How does a protein grip a surface where greasy side chains sit among charged ones? This site has an exposed stretch of strand, flanked by helices and loops, that mixes hydrocarbon with acids and bases. Covering the hydrocarbon releases water, but any polar group buried along with it needs a new partner.

The target is the UPF0102 protein GCM10011354_19340 from Nitriliruptoria, or possibly one domain of it: MDTNGTCTRPLPATALAGGTRALGRLGEDLAAQHLQADDRLEIVARNWRLSAGELRGELDLVALDHRTGTVVVCEVKTRRDAQHFGGALQAVGPRKRARLRALTGAFLCEAGLGLPHARIDLVAVDLGRHPVLHHVRDAL

The starting binder is a nanobody: DVQLVESGGGLVQPGGSLRLSCAASESTLSRYAMAWYRQGPGEQRELVAVITSRGLALYADSVKGRFTISRDNAKNMVYLLMSNLRPEDTAVYYCNRANDGPWGQGTQVTVSS

Backbone model:
Amino acid sequence: MDTNGTCTRPLPATALAGGTRALGRLGEDLAAQHLQADDRLEIVARNWRLSAGELRGELDLVALDHRTGTVVVCEVKTRRDAQHFGGALQAVGPRKRARLRALTGAFLCEAGLGLPHARIDLVAVDLGRHPVLHHVRDAL
Amino acid sequence: DVQLVESGGGLVQPGGSLRLSCAASESTLSRYAMAWYRQGPGEQRELVAVITSRGLALYADSVKGRFTISRDNAKNMVYLLMSNLRPEDTAVYYCNRANDGPWGQGTQVTVSS
Repeated sequence: MDTNGTCTRPLPATALAGGTRALGRLGEDLAAQHLQADDRLEIVARNWRLSAGELRGELDLVALDHRTGTVVVCEVKTRRDAQHFGGALQAVGPRKRARLRALTGAFLCEAGLGLPHARIDLVAVDLGRHPVLHHVRDAL
Repeated sequence: DVQLVESGGGLVQPGGSLRLSCAASESTLSRYAMAWYRQGPGEQRELVAVITSRGLALYADSVKGRFTISRDNAKNMVYLLMSNLRPEDTAVYYCNRANDGPWGQGTQVTVSS
């Protein structure tokens, strides 16, 4: 694991053993399992949507880093026809990044627990020939 | 797999109180953040409250000060104490792990005069 904010994890062939599970759901499940392997992180929401107001969209995974009190929002991108790692980052465009930041701010307001810090990570799940997961901290 | 069963719903007058219970089949609750969600008529399911594995509680703005989430890991139970209920709290309430899980049938709460 790279302490500079990037982790690459090979995924076992059994990670693909879900049969009919939708690709996006499978990717989110693998990302969630990856986050749970870090004993500092605890997932506190999945597919969170703002309950009211004009802002549309959802946060894929939201975790709490117990050591720092940081809210960690993870955007999950899942693909079968793997692209270069940089391509996954570029696939999250400026409008999506802005929406993620707005939704993250909304989550912080609703949490209301004096958790002033948040970051947005990218988890890229490549379910191609050589399944692999890339976790980029503070990528967005 | 964890089986989660919600109970404690019912019909109550505005200003009333209810306590919802969530029972788990195993001791898996102790490792997870647990959450209550609700879905009103014609609405999307929304997060109401979360309690982390360490006991930290988070609440939606619409229920802060009126609802209390708690857990009893020894009994594999999660609770939602709802007080000062309002008609807009009418919904089916669901318990789930915050990170995963299929939805159960939920428990109906109806706040009506």

Numbering runs sequentially along each chain rather than by an antibody scheme. Every structure and binding effect here is a computed prediction, not a measurement. Each candidate carries mutations to the current lead, initially the starting nanobody, and is compared with it.

Q: Does the binder attach better after R54V?

A: No, it is predicted to attach far less well. The binder's Arg54, in CDR2, rests against target His66, and with valine no reliable complex emerges. A short, branched side chain may lack the reach or the charge this spot needs.

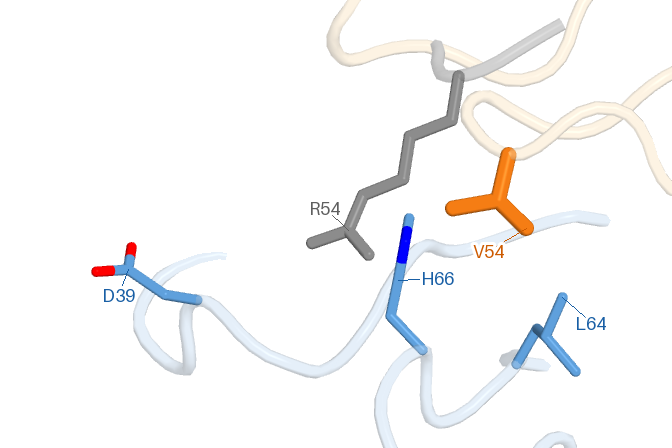
R54V near target Asp39, Leu64 and His66, with the old side chain gray, the new one orange and target residues blue. Here and below, any dashes link polar atoms that lie close in one sampled model; the description keeps to bonds found in a majority of the models.

Q: Verdict on T52N/A57V?

A: Strongly detrimental, in the prediction. In CDR2, Thr52 only grazes target Glu42, Val44, Leu64 and His66, while Ala57 brushes target Leu113. The candidate finds no convincing placement, and either mutation could be responsible.

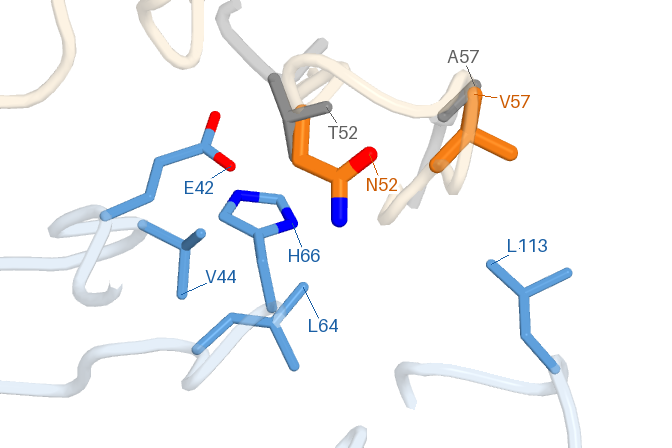
T52N/A57V with target Glu42, Val44, Leu64, His66 and Leu113.

Q: Does R54L make the binder stick better?

A: No, predicted binding is much worse, with no dependable arrangement to inspect. Leucine reaches further than valine, yet it is no substitute for arginine against target His66. Hydrocarbon alone seems insufficient here, perhaps because the target's acidic Asp39 lies nearby.

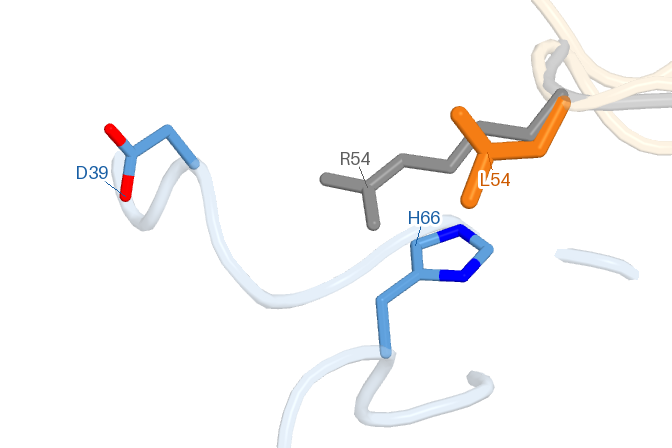
R54L, overlaid on the earlier design's pose, near target Asp39 and His66.

Q: What is your best estimate: does T52N alone strengthen, weaken or preserve binding?

A: It weakens it greatly, by this estimate. The docking becomes uncertain even without A57V. Threonine's light contacts do not explain so large an effect, though its compact, branched shape may fit the space or support the CDR2 loop.

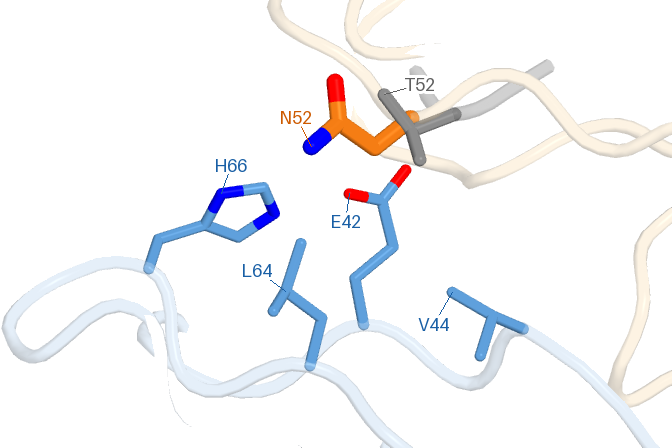
T52N among target Glu42, Val44, Leu64 and His66.

Q: After T52K/L56Q/D100R, is attachment any better?

A: No, it is expected to be far poorer, and no clear binding mode remains. Lysine puts a long, charged chain at position 52, and glutamine makes polar the CDR2 side chain that lay against target Leu113. In CDR3, arginine replaces a salt bridge to target Arg46 with a like charge. Each is a plausible cost, but we cannot separate them.

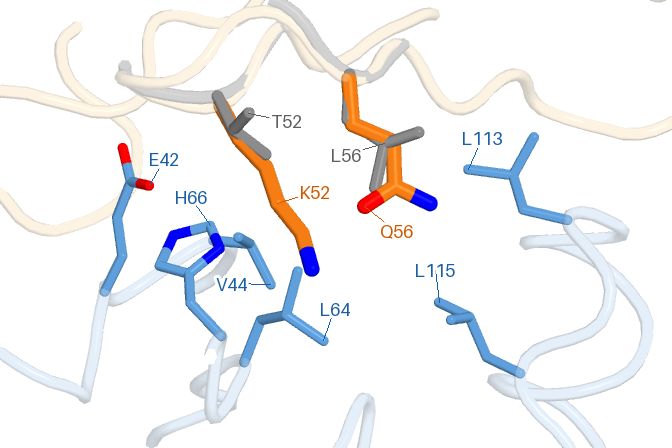
T52K/L56Q, overlaid on the earlier design's pose, with target Glu42, Val44, His66 and Leu113.

Q: And the verdict on L58D?

A: Highly detrimental, as modelled. Leu58 in CDR2 nestles against target Leu113, and the aspartate version cannot be placed with confidence. A carboxylate probably pays heavily for shedding water on such a greasy patch.

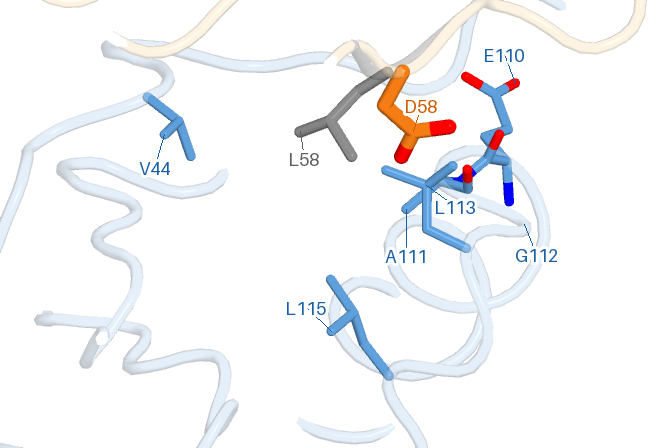
L58D, overlaid on the earlier design's pose, near target Val44, Glu110, Ala111 and Leu113.

Q: Would R54N/L58T help the binder stick?

A: No, it makes predicted binding much worse, leaving the complex unresolved. Asparagine shortens and neutralizes the side chain facing target His66, while threonine offers less hydrocarbon to target Leu113. Both echo earlier losses, but neither is tested alone.

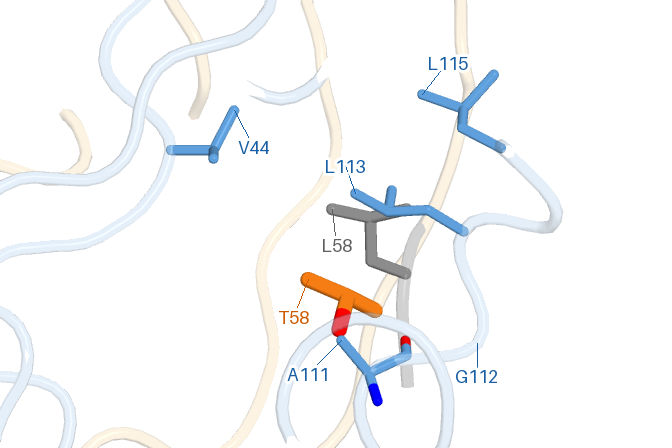
L58T near target Val44, Ala111 and Leu113.

Q: Does R54K/D100H strengthen, weaken or preserve binding?

A: It strengthens it, by this estimate, and the candidate becomes the current lead. Lys54 keeps the contact with target His66, along with the length and positive charge that valine, leucine and asparagine lack. Asp100 formed a salt bridge with target Arg46, but also sat near the target's like-charged Asp29. His100 lies against Arg46 instead, and relief of that repulsion may outweigh the lost bridge.

Elsewhere, binder Leu47 gains contact with target Ala45 and binder Leu58 with target Ala111, although binder Asp61 now comes close to another acid, target Glu110. Neither mutation can claim the gain alone.

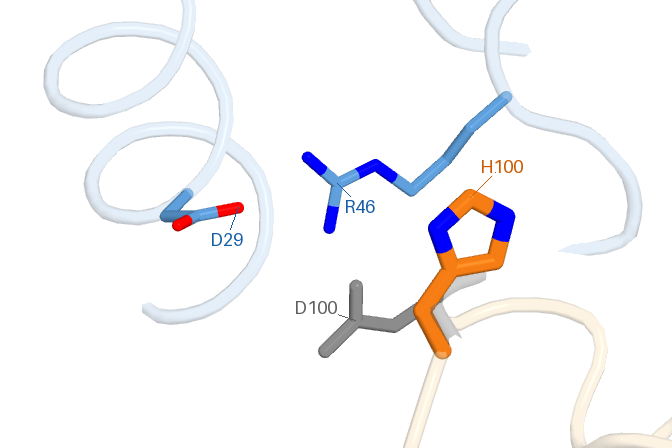
D100H beside target Asp29 and Arg46.

Q: Does the binder attach better with L58Y/A98V/N99D?

A: Yes, it is predicted to attach better, and all three mutations carry forward. By this point Leu58 touches target Val44, Phe107, Ala111 and Leu113. Tyr58 keeps the Ala111 contact and hydrogen-bonds to the backbone of Val44, a polar link that leucine's side chain cannot make.

In CDR3, Val98 touches target Ala45 as well as Val44. Asp99 retains asparagine's hydrogen bond to target Gln36 and its contact with Ile43, and packs more closely on Gln36. The gain belongs to the set, and comes even though binder Leu47 loses target Ala45 and Trp48, and binder Val50 loses target Val44.

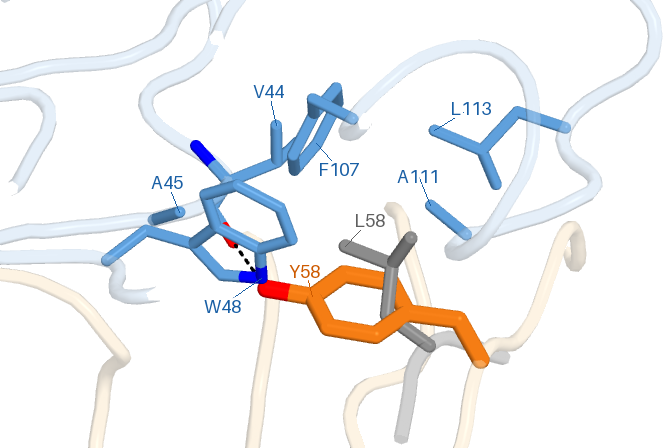
L58Y with target Val44, Phe107, Ala111 and Leu113.

Q: What is the verdict on Y58F/D99V?

A: Severely detrimental, according to the prediction, with no trustworthy docking. Phenylalanine lacks the hydroxyl available to the backbone of target Val44, and valine's side chain cannot hydrogen-bond to target Gln36. Losing these polar links is a likely cause, though their shares are unknown.

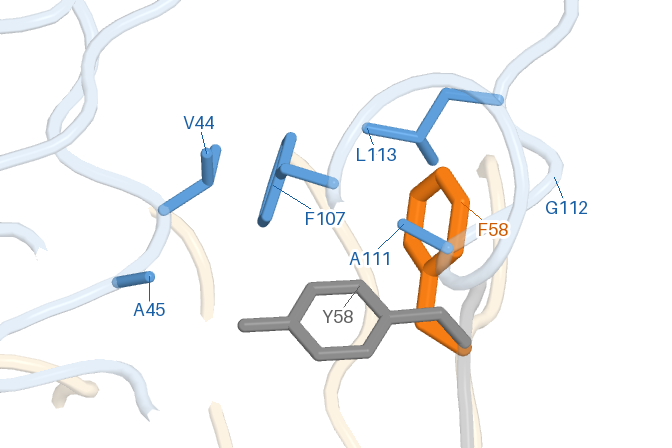
Y58F, overlaid on the earlier design's pose, near target Val44, Phe107, Ala111 and Leu113.

Q: In your view, does T52A/D99K improve sticking?

A: No, computed binding is far worse, and the binder's position is left in doubt. Alanine trims the threonine that skims target Glu42, Val44 and Leu64. Lysine replaces the short hydrogen-bond acceptor facing target Gln36 with a long, positive donor. Either could spoil the fit.

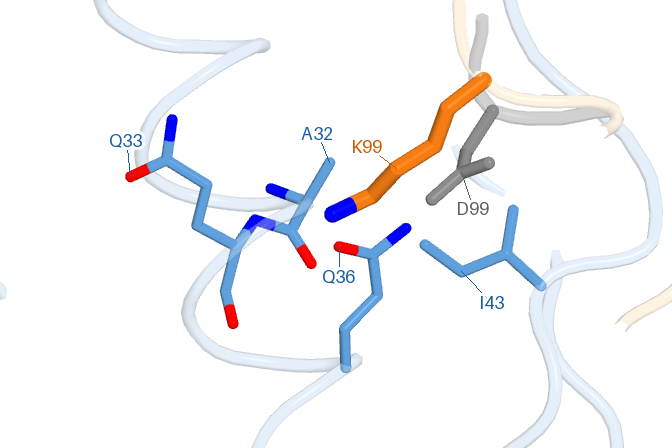
D99K, overlaid on the earlier design's pose, near target Gln33, Gln36 and Ile43.

Q: Would you expect A33Y to strengthen, weaken or preserve binding?

A: It weakens it sharply, by this estimate. Ala33 in CDR1 makes a backbone hydrogen bond with target Glu42 and sits snugly against Glu42 and Val44. No credible complex appears with tyrosine, presumably because so close an approach leaves no room for a ring.

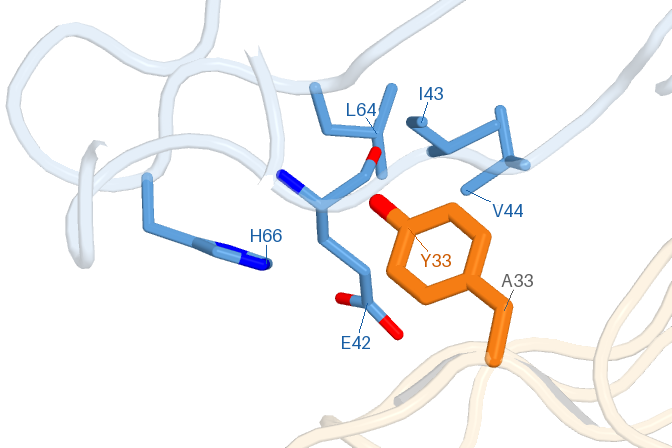
A33Y, overlaid on the earlier design's pose, with target Glu42, Ile43 and Val44.

Q: Is attachment better after R97L?

A: No, it is predicted to be much weaker, with no settled orientation. Arg97 in CDR3 has no consistent contact with the target, so the contacts do not explain this. It may help shape its own loop.

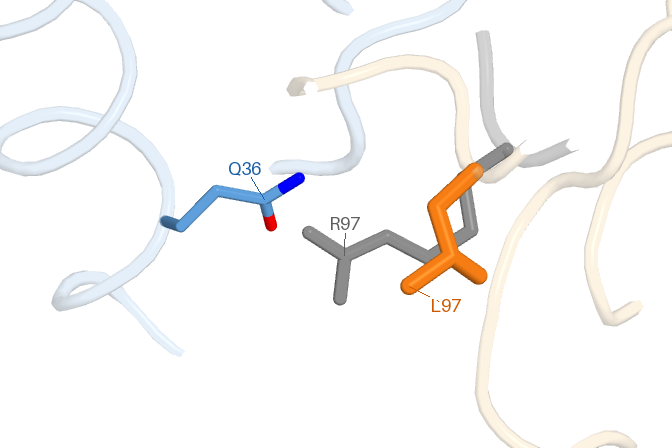
R97L near target Gln36.

Q: Verdict on V98A?

A: Beneficial, in the prediction, and this becomes the current lead. Restoring alanine gives up target Ala45 but keeps Val44. Binder Asp99 gains a backbone hydrogen bond with target Arg46, and binder Tyr58 now also reaches target Phe107 and Leu113, while binder Leu56 loses Leu113. The smaller side chain may let CDR3 settle closer to the strand. This suggests that the earlier triple mutation gained in spite of its valine.

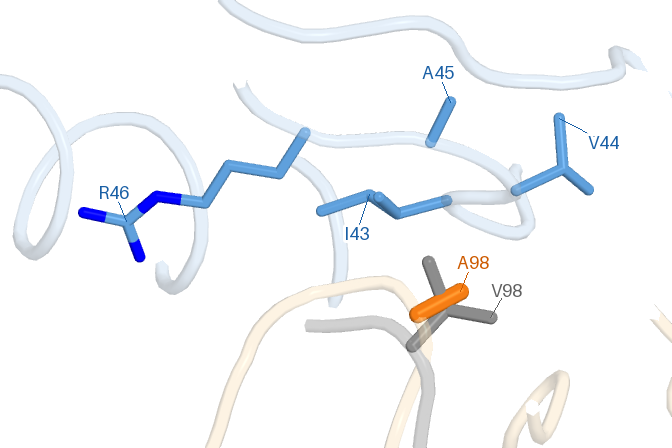
V98A along target Ile43, Val44, Ala45 and Arg46.

Q: Does R31G/Y58H make the binder stick better?

A: No, modelled binding is far worse, and no well-defined complex results. Glycine removes the salt bridge from Arg31 in CDR1 to target Asp39. Histidine is shorter and more polar than tyrosine, so it may neither reach the backbone of target Val44 nor cover Phe107, Ala111 and Leu113 as well. The blame could lie with either.

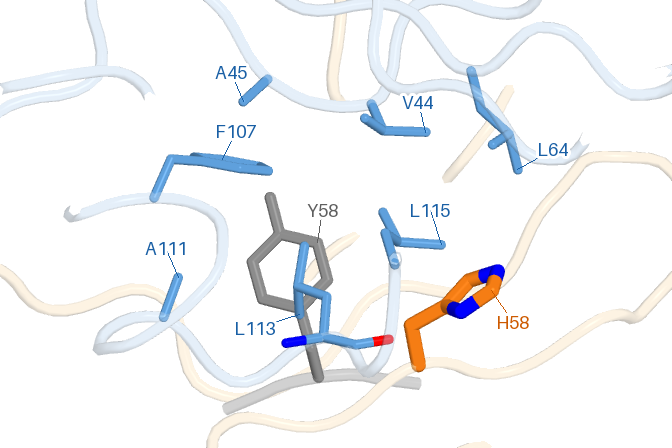
Y58H near target Val44, Phe107, Ala111 and Leu113.

The best design overall carries R54K/L58Y/N99D/D100H. It has a confidently modelled interface and is predicted to bind far better than the starting nanobody.

Its sequence is: DVQLVESGGGLVQPGGSLRLSCAASESTLSRYAMAWYRQGPGEQRELVAVITSKGLAYYADSVKGRFTISRDNAKNMVYLLMSNLRPEDTAVYYCNRADHGPWGQGTQVTVSS

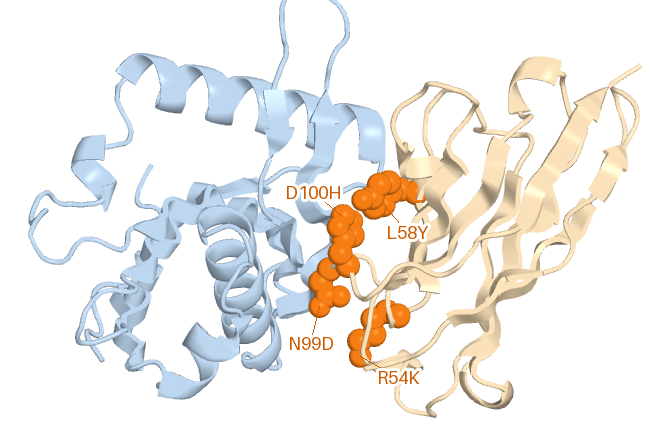
The whole final complex, with the target pale blue, the binder pale orange and side chains that differ from the start as orange spheres.

So what does this target want? The predictions favor a close approach to its strand from Glu42 to Arg46. Binder Ala33 and Ser53 hydrogen-bond to Glu42, the backbone link from binder Asp99 holds Arg46, and small side chains at binder positions 33 and 98 appear to leave room for that fit. At position 58 they favor tyrosine, which covers the target's Phe107, Ala111 and Leu113 while bonding to the backbone of Val44.

Around this core, the favored binder has a long, positive side chain at 54 against target His66, a short hydrogen-bond acceptor at 99 for target Gln36, histidine at 100 against target Arg46, and arginine at 31 for target Asp39. Support for these choices, and for Tyr58, rests largely on contacts and combined mutations.

The predictions argue against bulk at 33 or 98, plain hydrocarbon at 54 and an acid at 58. They also favor leaving the binder's Thr52 and Arg97 in place, however little those residues seem to touch the target.